# Mutating a nanobody against a thioredoxin-like protein from Anaerobacillus

A leucine lies among the lysines and glutamates of a helix in this thioredoxin-like fold domain-containing protein from Anaerobacillus, offering a nonpolar patch on a charged surface. The binder is a nanobody of 116 residues.

Target sequence: MQIKLLVTTCINCKIFEKRLLEAIETKGIYANIERIDYLPDVLKFGVVYTPALVVNGQVVSSGKLLSTEDICRLIH

Starting nanobody: QVQLVESGGGLVRTGGSLRLSCAASGSSPSNYWFKWYRQAPGLQREWIATIISPRYKYYASSVEGRFTGSRENEETVYLYLNNLEPEDTAVYYCEVFDKSSDRDYWGQGTQVTVSS

Computed backbone of the complex, before any changes:
């Protein structure tokens, strides 16, 4: 599973990253994690709002501060 | 309370290698997430690596492929710095996030100096 975390320096981005890591640990998934924080690279995914989550090349969330449980549902 | 000790910094020539270590002391080491940062003089502190476990590690693009983190046990992480360049000169900091207390802790830093 490829997971890309798209972030800026916002406080919700810090909280989201924490919750993503909690979800990954809870599910015990083999995941290749990439944190993308350079804005031109973030924009290449077609997202305008961070935090955003990309799972296996698909943007599954953008501009939302999801709960850990919601993130667990988004990562198979 | 978590106390952190970084070590392994020093002076190396361009192309050289170093191994930094971060040892955490506290009551809940299984709940620790480790991160590495660096700060060059006059610049902002830069995130360079997150090491959750032996399985989950990721790096800033500026160091990807040259720096490798490892977590030997719940209390200790290493950062292997390879192919060092003068631009890597900085104080390197370890940060621990303790999930059990929802708190961040910082070490005092270790100096890395890369000469040309």
């Amino acid at each position: 599973m490829q997971i890309k975390l798209l972030v800026t320096t916002c406080i919700n981005c810090k909280i989201f990253e924490k919750r993503l890591l909690e979800a990954i640990e809870t599910k015990g998934i083999y995941a290749n994690i990439e944190r993308i924080d350079y804005l031109p690279d973030v924009l290449k995914f077609g997202v305008v709002y961070t935090p955003a989550l990309v799972v296996n090349g698909q943007v599954v969330s953008s501009g939302k501060l999801l709960s850990t449980e919601d993130i667990c549902r988004l990562i198979h | 309370q978590v106390q952190l000790v970084e070590s392994g910094g020093g002076l190396v020539r361009t192309g050289g290698s170093l191994r930094l270590s971060c040892a955490a002391s506290g009551s809940s080491p299984s709940n620790y997430w480790f991160k590495w940062y660096r700060q060059a003089p006059g610049l902002q502190r830069e995130w360079i690596a997150t090491i959750i476990s032996p399985r989950y590690k990721y790096y800033a693009s500026s160091v990807e492929g040259r720096f490798t983190g490892s977590r030997e046990n719940e209390e200790t992480v290493y950062l292997y710095l390879n192919n060092l360049e003068p631009e890597d000169t900085a104080v390197y900091y370890c940060e621990v996030f303790d999930k059990s207390s929802d708190r961040d802790y910082w070490g005092q830093g270790t100096q890395v100096t890369v000469s040309s």

Numbering is sequential along each chain and follows no antibody scheme. All structures and outcomes here are computed, and none has been tested experimentally.

At the outset, the binder's Trp33 (CDR1) and Ile52 and Tyr58 (CDR2) surround that leucine, target Leu21. CDR2 also reaches a neighboring loop and strand, while CDR3 meets charged residues on the helix. Each mutant is compared with the parent, the best design so far, and its mutations are kept only if it ranks better.

1. The CDR3 mutation p.Lys99Arg ranks worse. The parent's lysine forms a salt bridge with target Glu25, whereas the mutant cannot be placed reliably on the target. The charge is conserved, so the size or geometry of arginine may be the difficulty in this setting.

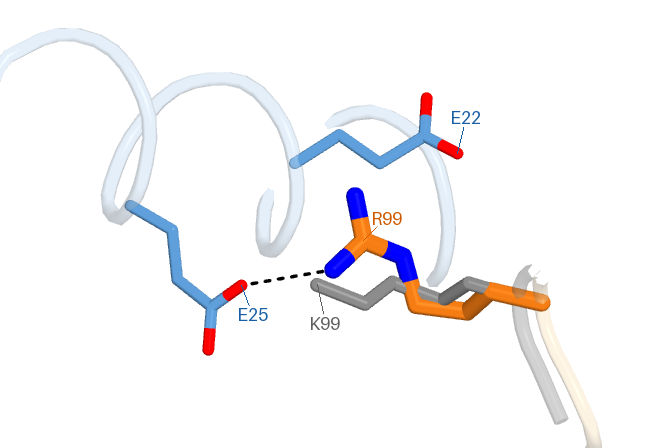
Close-up of p.Lys99Arg with target Glu22 and Glu25, showing the old side chain in gray, the new one in orange and target residues in blue. Only one of the repeated predictions is pictured each time, with dashes for its possible hydrogen bonds; the text goes by what most predictions agree on, which may be fewer bonds.

2. With p.Phe34Tyr/p.Arg55Asn/p.Ser101Thr, predicted binding is reduced. Of the replaced residues, only Arg55 has steady contacts, lying against target Tyr30 and hydrogen bonding to the backbone of Gly28. Asparagine may be too short for this, but the mutant's placement is uncertain and any of the mutations could be responsible.

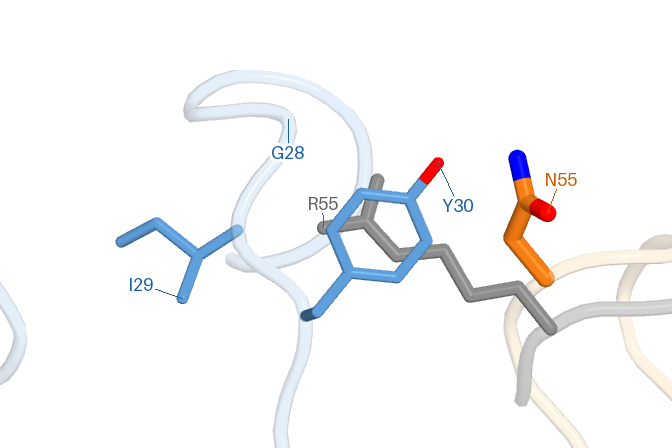
The p.Arg55Asn mutation with target Gly28, Ile29 and Tyr30.

3. In CDR2, p.Pro54Asn is predicted to improve binding, and the mutant becomes the parent. Neither residue touches the target consistently, so contacts do not explain the gain. Removing the proline ring may let the loop settle more favorably.

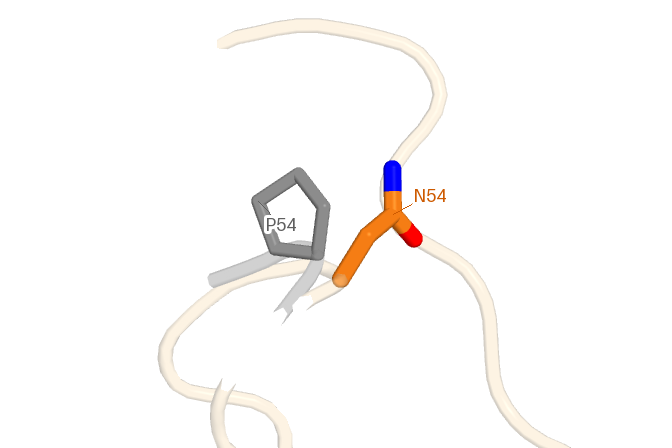
The p.Pro54Asn mutation, with no target residue close enough to draw.

4. The mutant p.Tyr58Phe is predicted to bind far more weakly. Tyr58 rests on target Leu21, Ile33 and Arg35 and hydrogen bonds to Glu17. Phenylalanine keeps the ring but lacks the hydroxyl, and no dependable binding mode emerges. This suggests that the bond to Glu17 helps fix the ring between helix and strand.

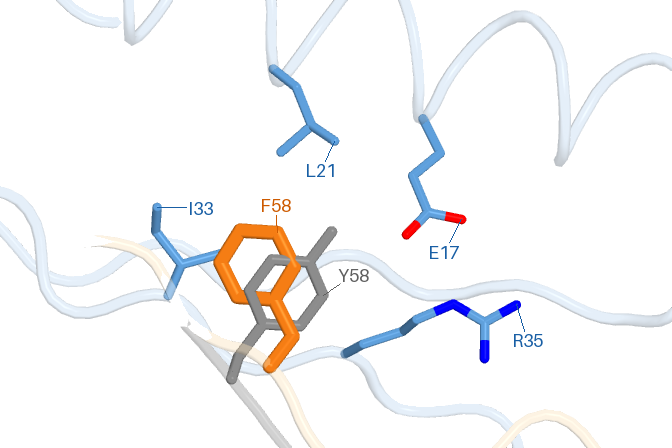
The p.Tyr58Phe mutation with target Glu17, Leu21, Ile33 and Arg35.

5. Predicted binding is stronger with p.Tyr56Ile, which is carried forward. The CDR2 tyrosine touches target Ile24, Ile29 and Ile33 and hydrogen bonds to the Ile29 backbone. Isoleucine retains only the Ile24 contact, and binder Arg55 also loses a bond to the Ile29 backbone. These losses leave the improvement unexplained, though they suggest that the tyrosine's contacts are dispensable.

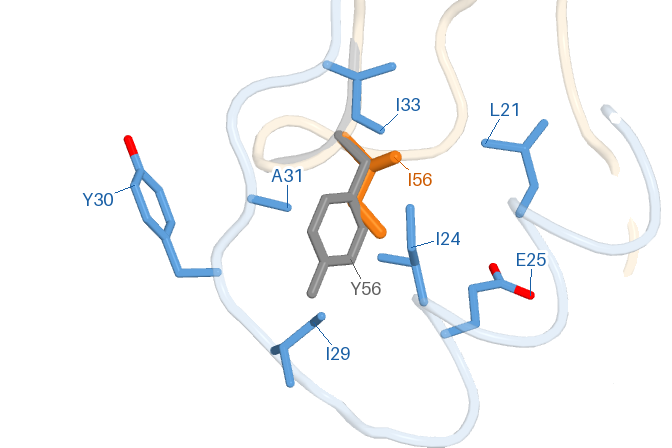
The p.Tyr56Ile mutation among target residues including Ile24, Ile29 and Ile33.

6. The combination p.Thr50Ser/p.Tyr58His/p.Phe97His ranks far worse. In the parent, Thr50 grazes target Glu17 and Leu21, and Phe97 lies against Lys18. The mutant has no well-defined position. Histidine at 58 probably cannot match tyrosine's reach to Glu17, in keeping with mutant 4, but its effect is not isolated.

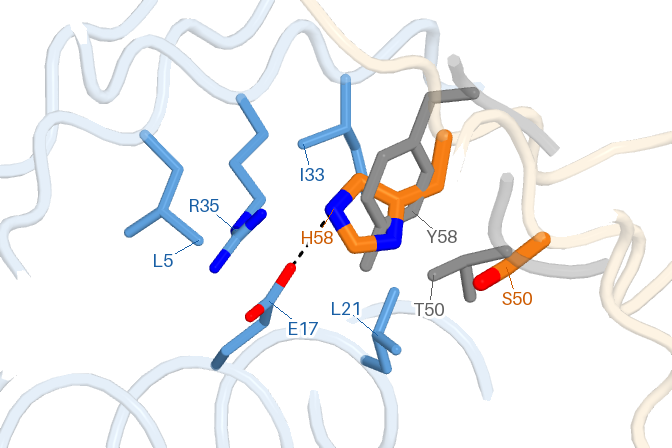
The p.Tyr58His and p.Thr50Ser mutations near target Glu17, Leu21, Ile33 and Arg35.

7. For p.Ile56Gln/p.Phe97Tyr/p.Lys99Arg, predicted binding is improved, and all three mutations pass into the parent. Gln56 leaves target Ile24 to lie against Tyr30 and hydrogen bond to the Ala31 backbone. Tyr97 keeps the contact with Lys18, while Arg99 pairs with Glu22 in place of Glu25. New salt bridges join binder Lys35 to target Glu17 and binder Asp104 to target Lys18. Meanwhile, binder Trp33 loses its Lys18 contact and its hydrogen bond to Glu25, and binder Ile52 parts from Glu25.

Better charge pairing along the helix may outweigh these losses, although no single mutation can be credited. Arg99 ranks worse alone in mutant 1, so its effect may depend on the surrounding sequence.

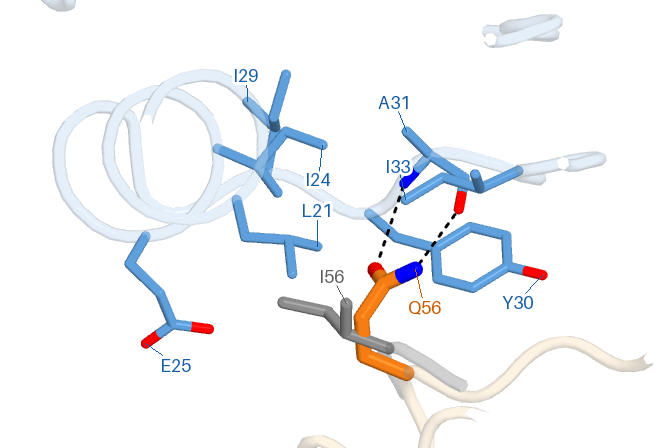
The p.Ile56Gln mutation among target residues including Ile24, Tyr30 and Ala31.

8. Predicted binding is much weaker for p.Gln56Arg/p.Tyr58Phe/p.Arg99Lys. The mutations replace the partners of target Ala31, Glu17 and Glu22, and the modelled complex becomes unreliable. Phe58 alone is very damaging in mutant 4, so this result says little about the other two.

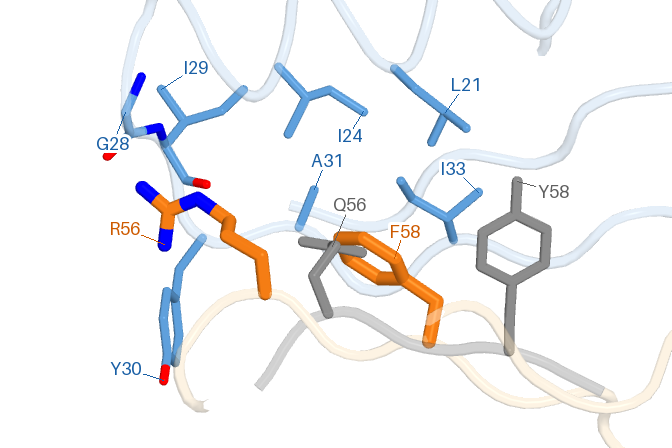
The p.Tyr58Phe and p.Gln56Arg mutations near target Leu21, Tyr30, Ala31 and Ile33.

9. The exchange p.Ile52Leu is predicted to impair binding. Both isomers touch target Leu21. With leucine, binder Trp33 regains its Lys18 contact and its hydrogen bond to Glu25, and the backbone of binder Ser53 also bonds to Glu25. However, the salt bridges from binder Lys35 to Glu17 and from binder Asp104 to Lys18 disappear. Moving a side-chain branch seems enough to favor a less useful set of contacts.

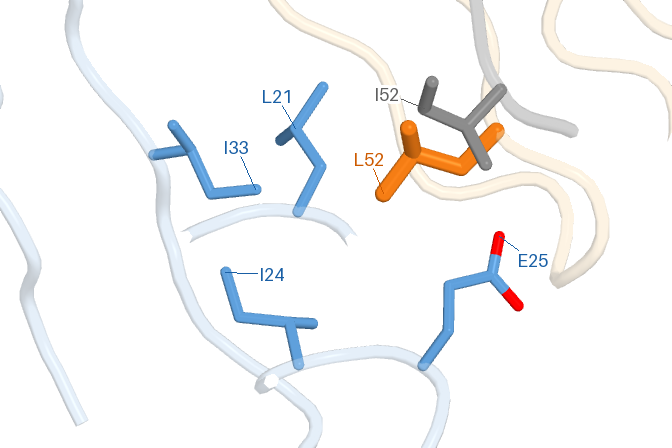
The p.Ile52Leu mutation with target Leu21, Ile24, Glu25 and Ile33.

10. The mutant p.Tyr97Arg ranks far worse. Tyr97 lies against target Lys18, as phenylalanine does earlier, and an aromatic ring suits a lysine's long hydrocarbon stem. Arginine would bring a positive charge near Lys18 and Lys14. Repulsion and loss of the ring are plausible causes, although the mutant's placement is too uncertain to show this.

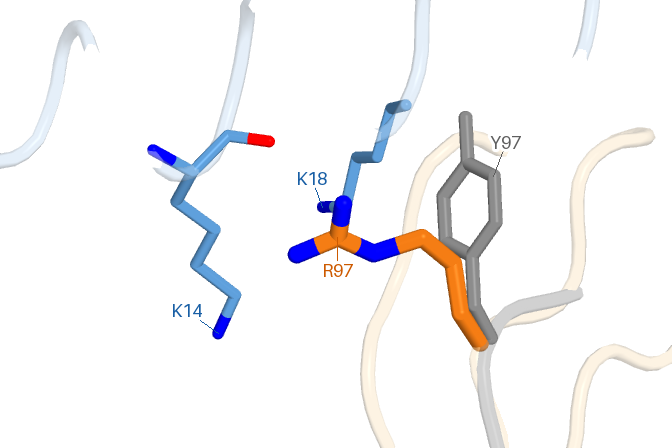
The p.Tyr97Arg mutation overlaid on the parent's pose, with target Lys14 and Lys18.

11. With p.Thr50Asn/p.Glu95Gln/p.Arg99Asn, predicted binding is greatly reduced. Thr50 only brushes target Glu17, but Glu95 forms a salt bridge with Lys14 and Arg99 with Glu22. Neutral amides cannot supply either charge, which may be why the mutant finds no reliable position. The individual effects cannot be separated.

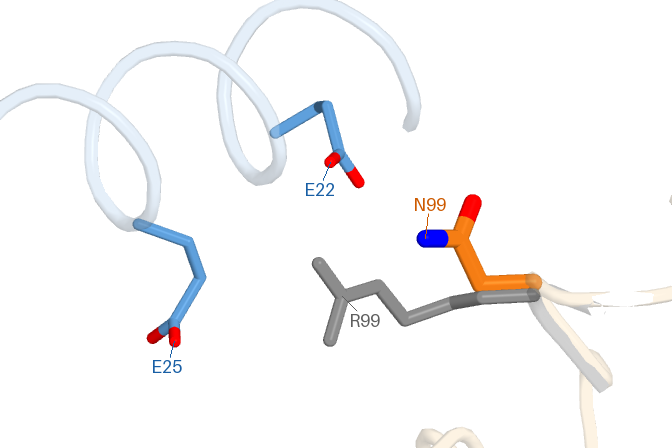
The p.Arg99Asn mutation overlaid on the parent's pose, with target Glu22 and Glu25.

12. For p.Gln56Leu, predicted binding is essentially unchanged, and Gln56 stays. Leucine gives up target Tyr30 and the Ala31 backbone to nestle among Leu21, Ile24, Glu25 and Ile33. Binder Ile52 gains contact with Glu25 as Trp33 loses it, and binder Lys35 no longer pairs with Glu17. Nonpolar packing apparently compensates for the lost polar contacts.

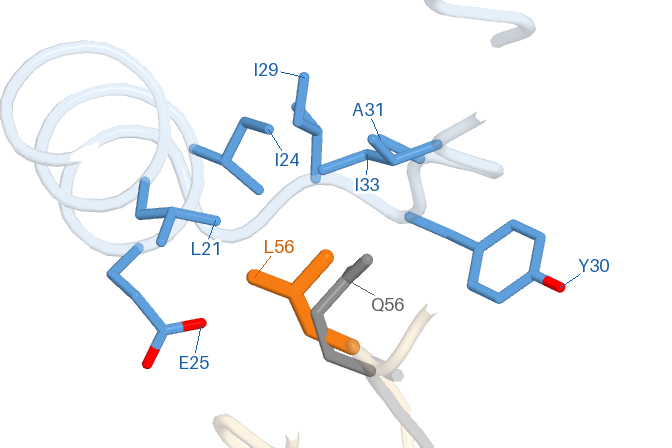
The p.Gln56Leu mutation among target residues including Leu21, Ile24, Tyr30 and Ala31.

13. The CDR3 mutant p.Tyr97Lys/p.Arg99Glu/p.Asp102Ala is predicted to bind much more weakly. Asp102 has no steady contact to lose, but the other mutations would put a lysine beside target Lys18 and a glutamate beside Glu22. Like charges may repel at both places, though no trustworthy arrangement is available to check.

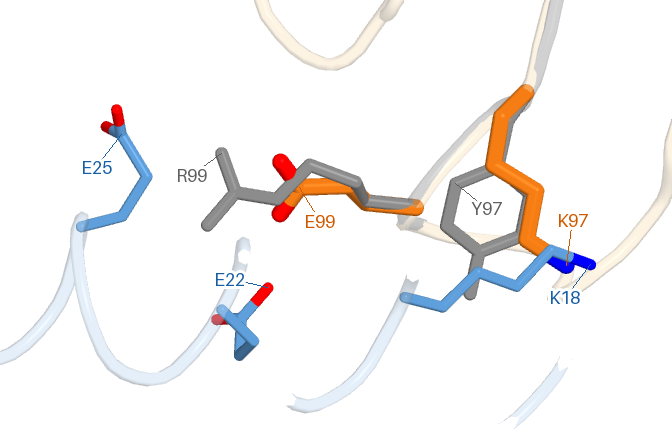
The p.Tyr97Lys and p.Arg99Glu mutations overlaid on the parent's pose, with target Lys18, Glu22 and Glu25.

14. The combination p.Ile52Thr/p.Tyr58Ser/p.Tyr97Phe ranks far worse. It shrinks two side chains that cover target Leu21, and the binder's position becomes uncertain. Serine has a hydroxyl but lacks tyrosine's ring and reach. Since earlier parents accommodate Phe97 against Lys18, the CDR2 mutations are the likelier causes.

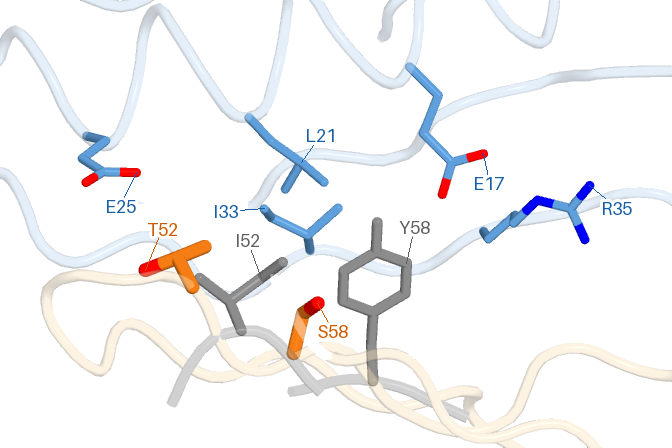
The p.Tyr58Ser and p.Ile52Thr mutations near target Glu17, Leu21, Ile33 and Arg35.

15. The CDR3 mutation p.Asp104Asn is predicted to impair binding severely. Asp104 forms salt bridges with target Lys14 and Lys18. Asparagine is nearly the same shape but neutral, and the mutant yields no convincing complex. Because nothing else changes, this is good evidence that the negative charge matters.

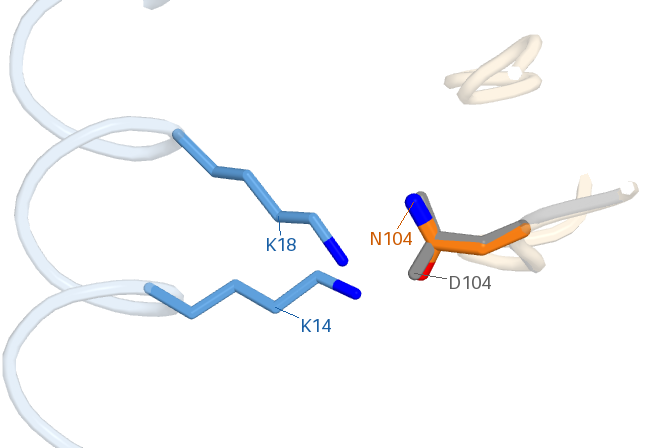
The p.Asp104Asn mutation overlaid on the parent's pose, with target Lys14 and Lys18.

16. Predicted binding is weaker with p.Thr50Tyr/p.Arg55Ser/p.Arg99Lys, and the binder shifts on the target. Where threonine only skims target Glu17, Tyr50 hydrogen bonds to it and also touches Leu21 and Arg35. Ser55 loses arginine's slight contact with Tyr30, and Lys99 pairs with Glu25 instead of Glu22.

Binder Trp33 recovers its Lys18 contact and Glu25 hydrogen bond, and framework Trp47 reaches target Glu34. However, binder Gln56 loses its bond to Ala31, and Tyr58 loses both its Glu17 bond and its Leu21 contact. The new tyrosine may displace Tyr58, though the other mutations could contribute.

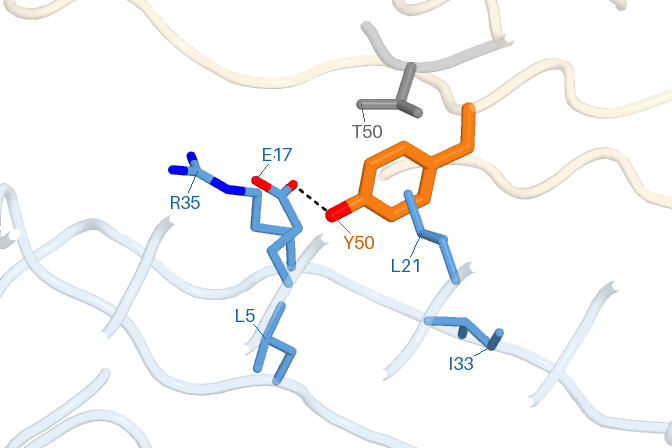
The p.Thr50Tyr mutation near target Glu17, Leu21, Ile33 and Arg35.

17. The mutant p.Ile52Gln/p.Arg55His/p.Arg99Pro ranks far worse. It puts a polar amide where Ile52 meets target Leu21, replaces an arginine that scarcely reaches Tyr30, and removes the charge that pairs with Glu22. Proline may also distort CDR3. With no dependable placement, the cause remains unresolved.

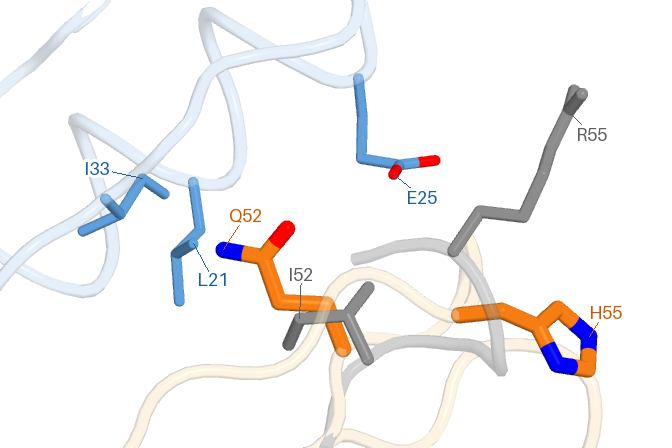
The p.Ile52Gln and p.Arg55His mutations overlaid on the parent's pose, with target Leu21, Glu25 and Ile33.

The best design overall is mutant 7, which carries p.Pro54Asn/p.Tyr56Gln/p.Phe97Tyr/p.Lys99Arg relative to the start. It ranks far better than the starting nanobody, and its interface is predicted with confidence.

Final nanobody: QVQLVESGGGLVRTGGSLRLSCAASGSSPSNYWFKWYRQAPGLQREWIATIISNRQKYYASSVEGRFTGSRENEETVYLYLNNLEPEDTAVYYCEVYDRSSDRDYWGQGTQVTVSS

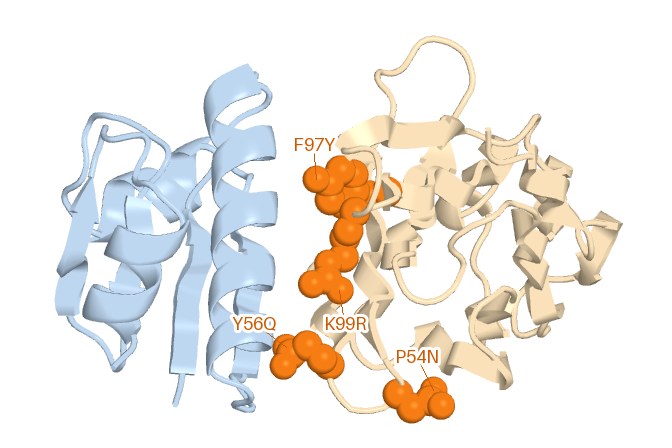
The final complex, with the target in pale blue, the binder in pale orange and side chains that differ from the start as orange spheres.

Against this target, the predictions favor a nonpolar center bordered by complementary charges. Binder Trp33, Ile52 and Tyr58 cover target Leu21, while framework Trp47 rests on Arg35. Position 58 calls for tyrosine, with its ring against Leu21, Ile33 and Arg35 and its hydroxyl at Glu17. Isoleucine is preferred to leucine at 52, asparagine to proline at 54, and either glutamine or leucine serves at 56.

Along the helix, the predictions favor an aromatic ring at binder position 97 against target Lys18 and a negative charge at 104 for Lys14 and Lys18. Binder Glu95, Lys35 and Arg99 complete the pattern by pairing with target Lys14, Glu17 and Glu22, respectively, although their separate contributions are less certain. The changes to avoid are removing the Tyr58 hydroxyl, neutralizing Asp104, placing a positive charge at 97 and, more tentatively, adding bulk at 50 or giving up the positive charge at 99.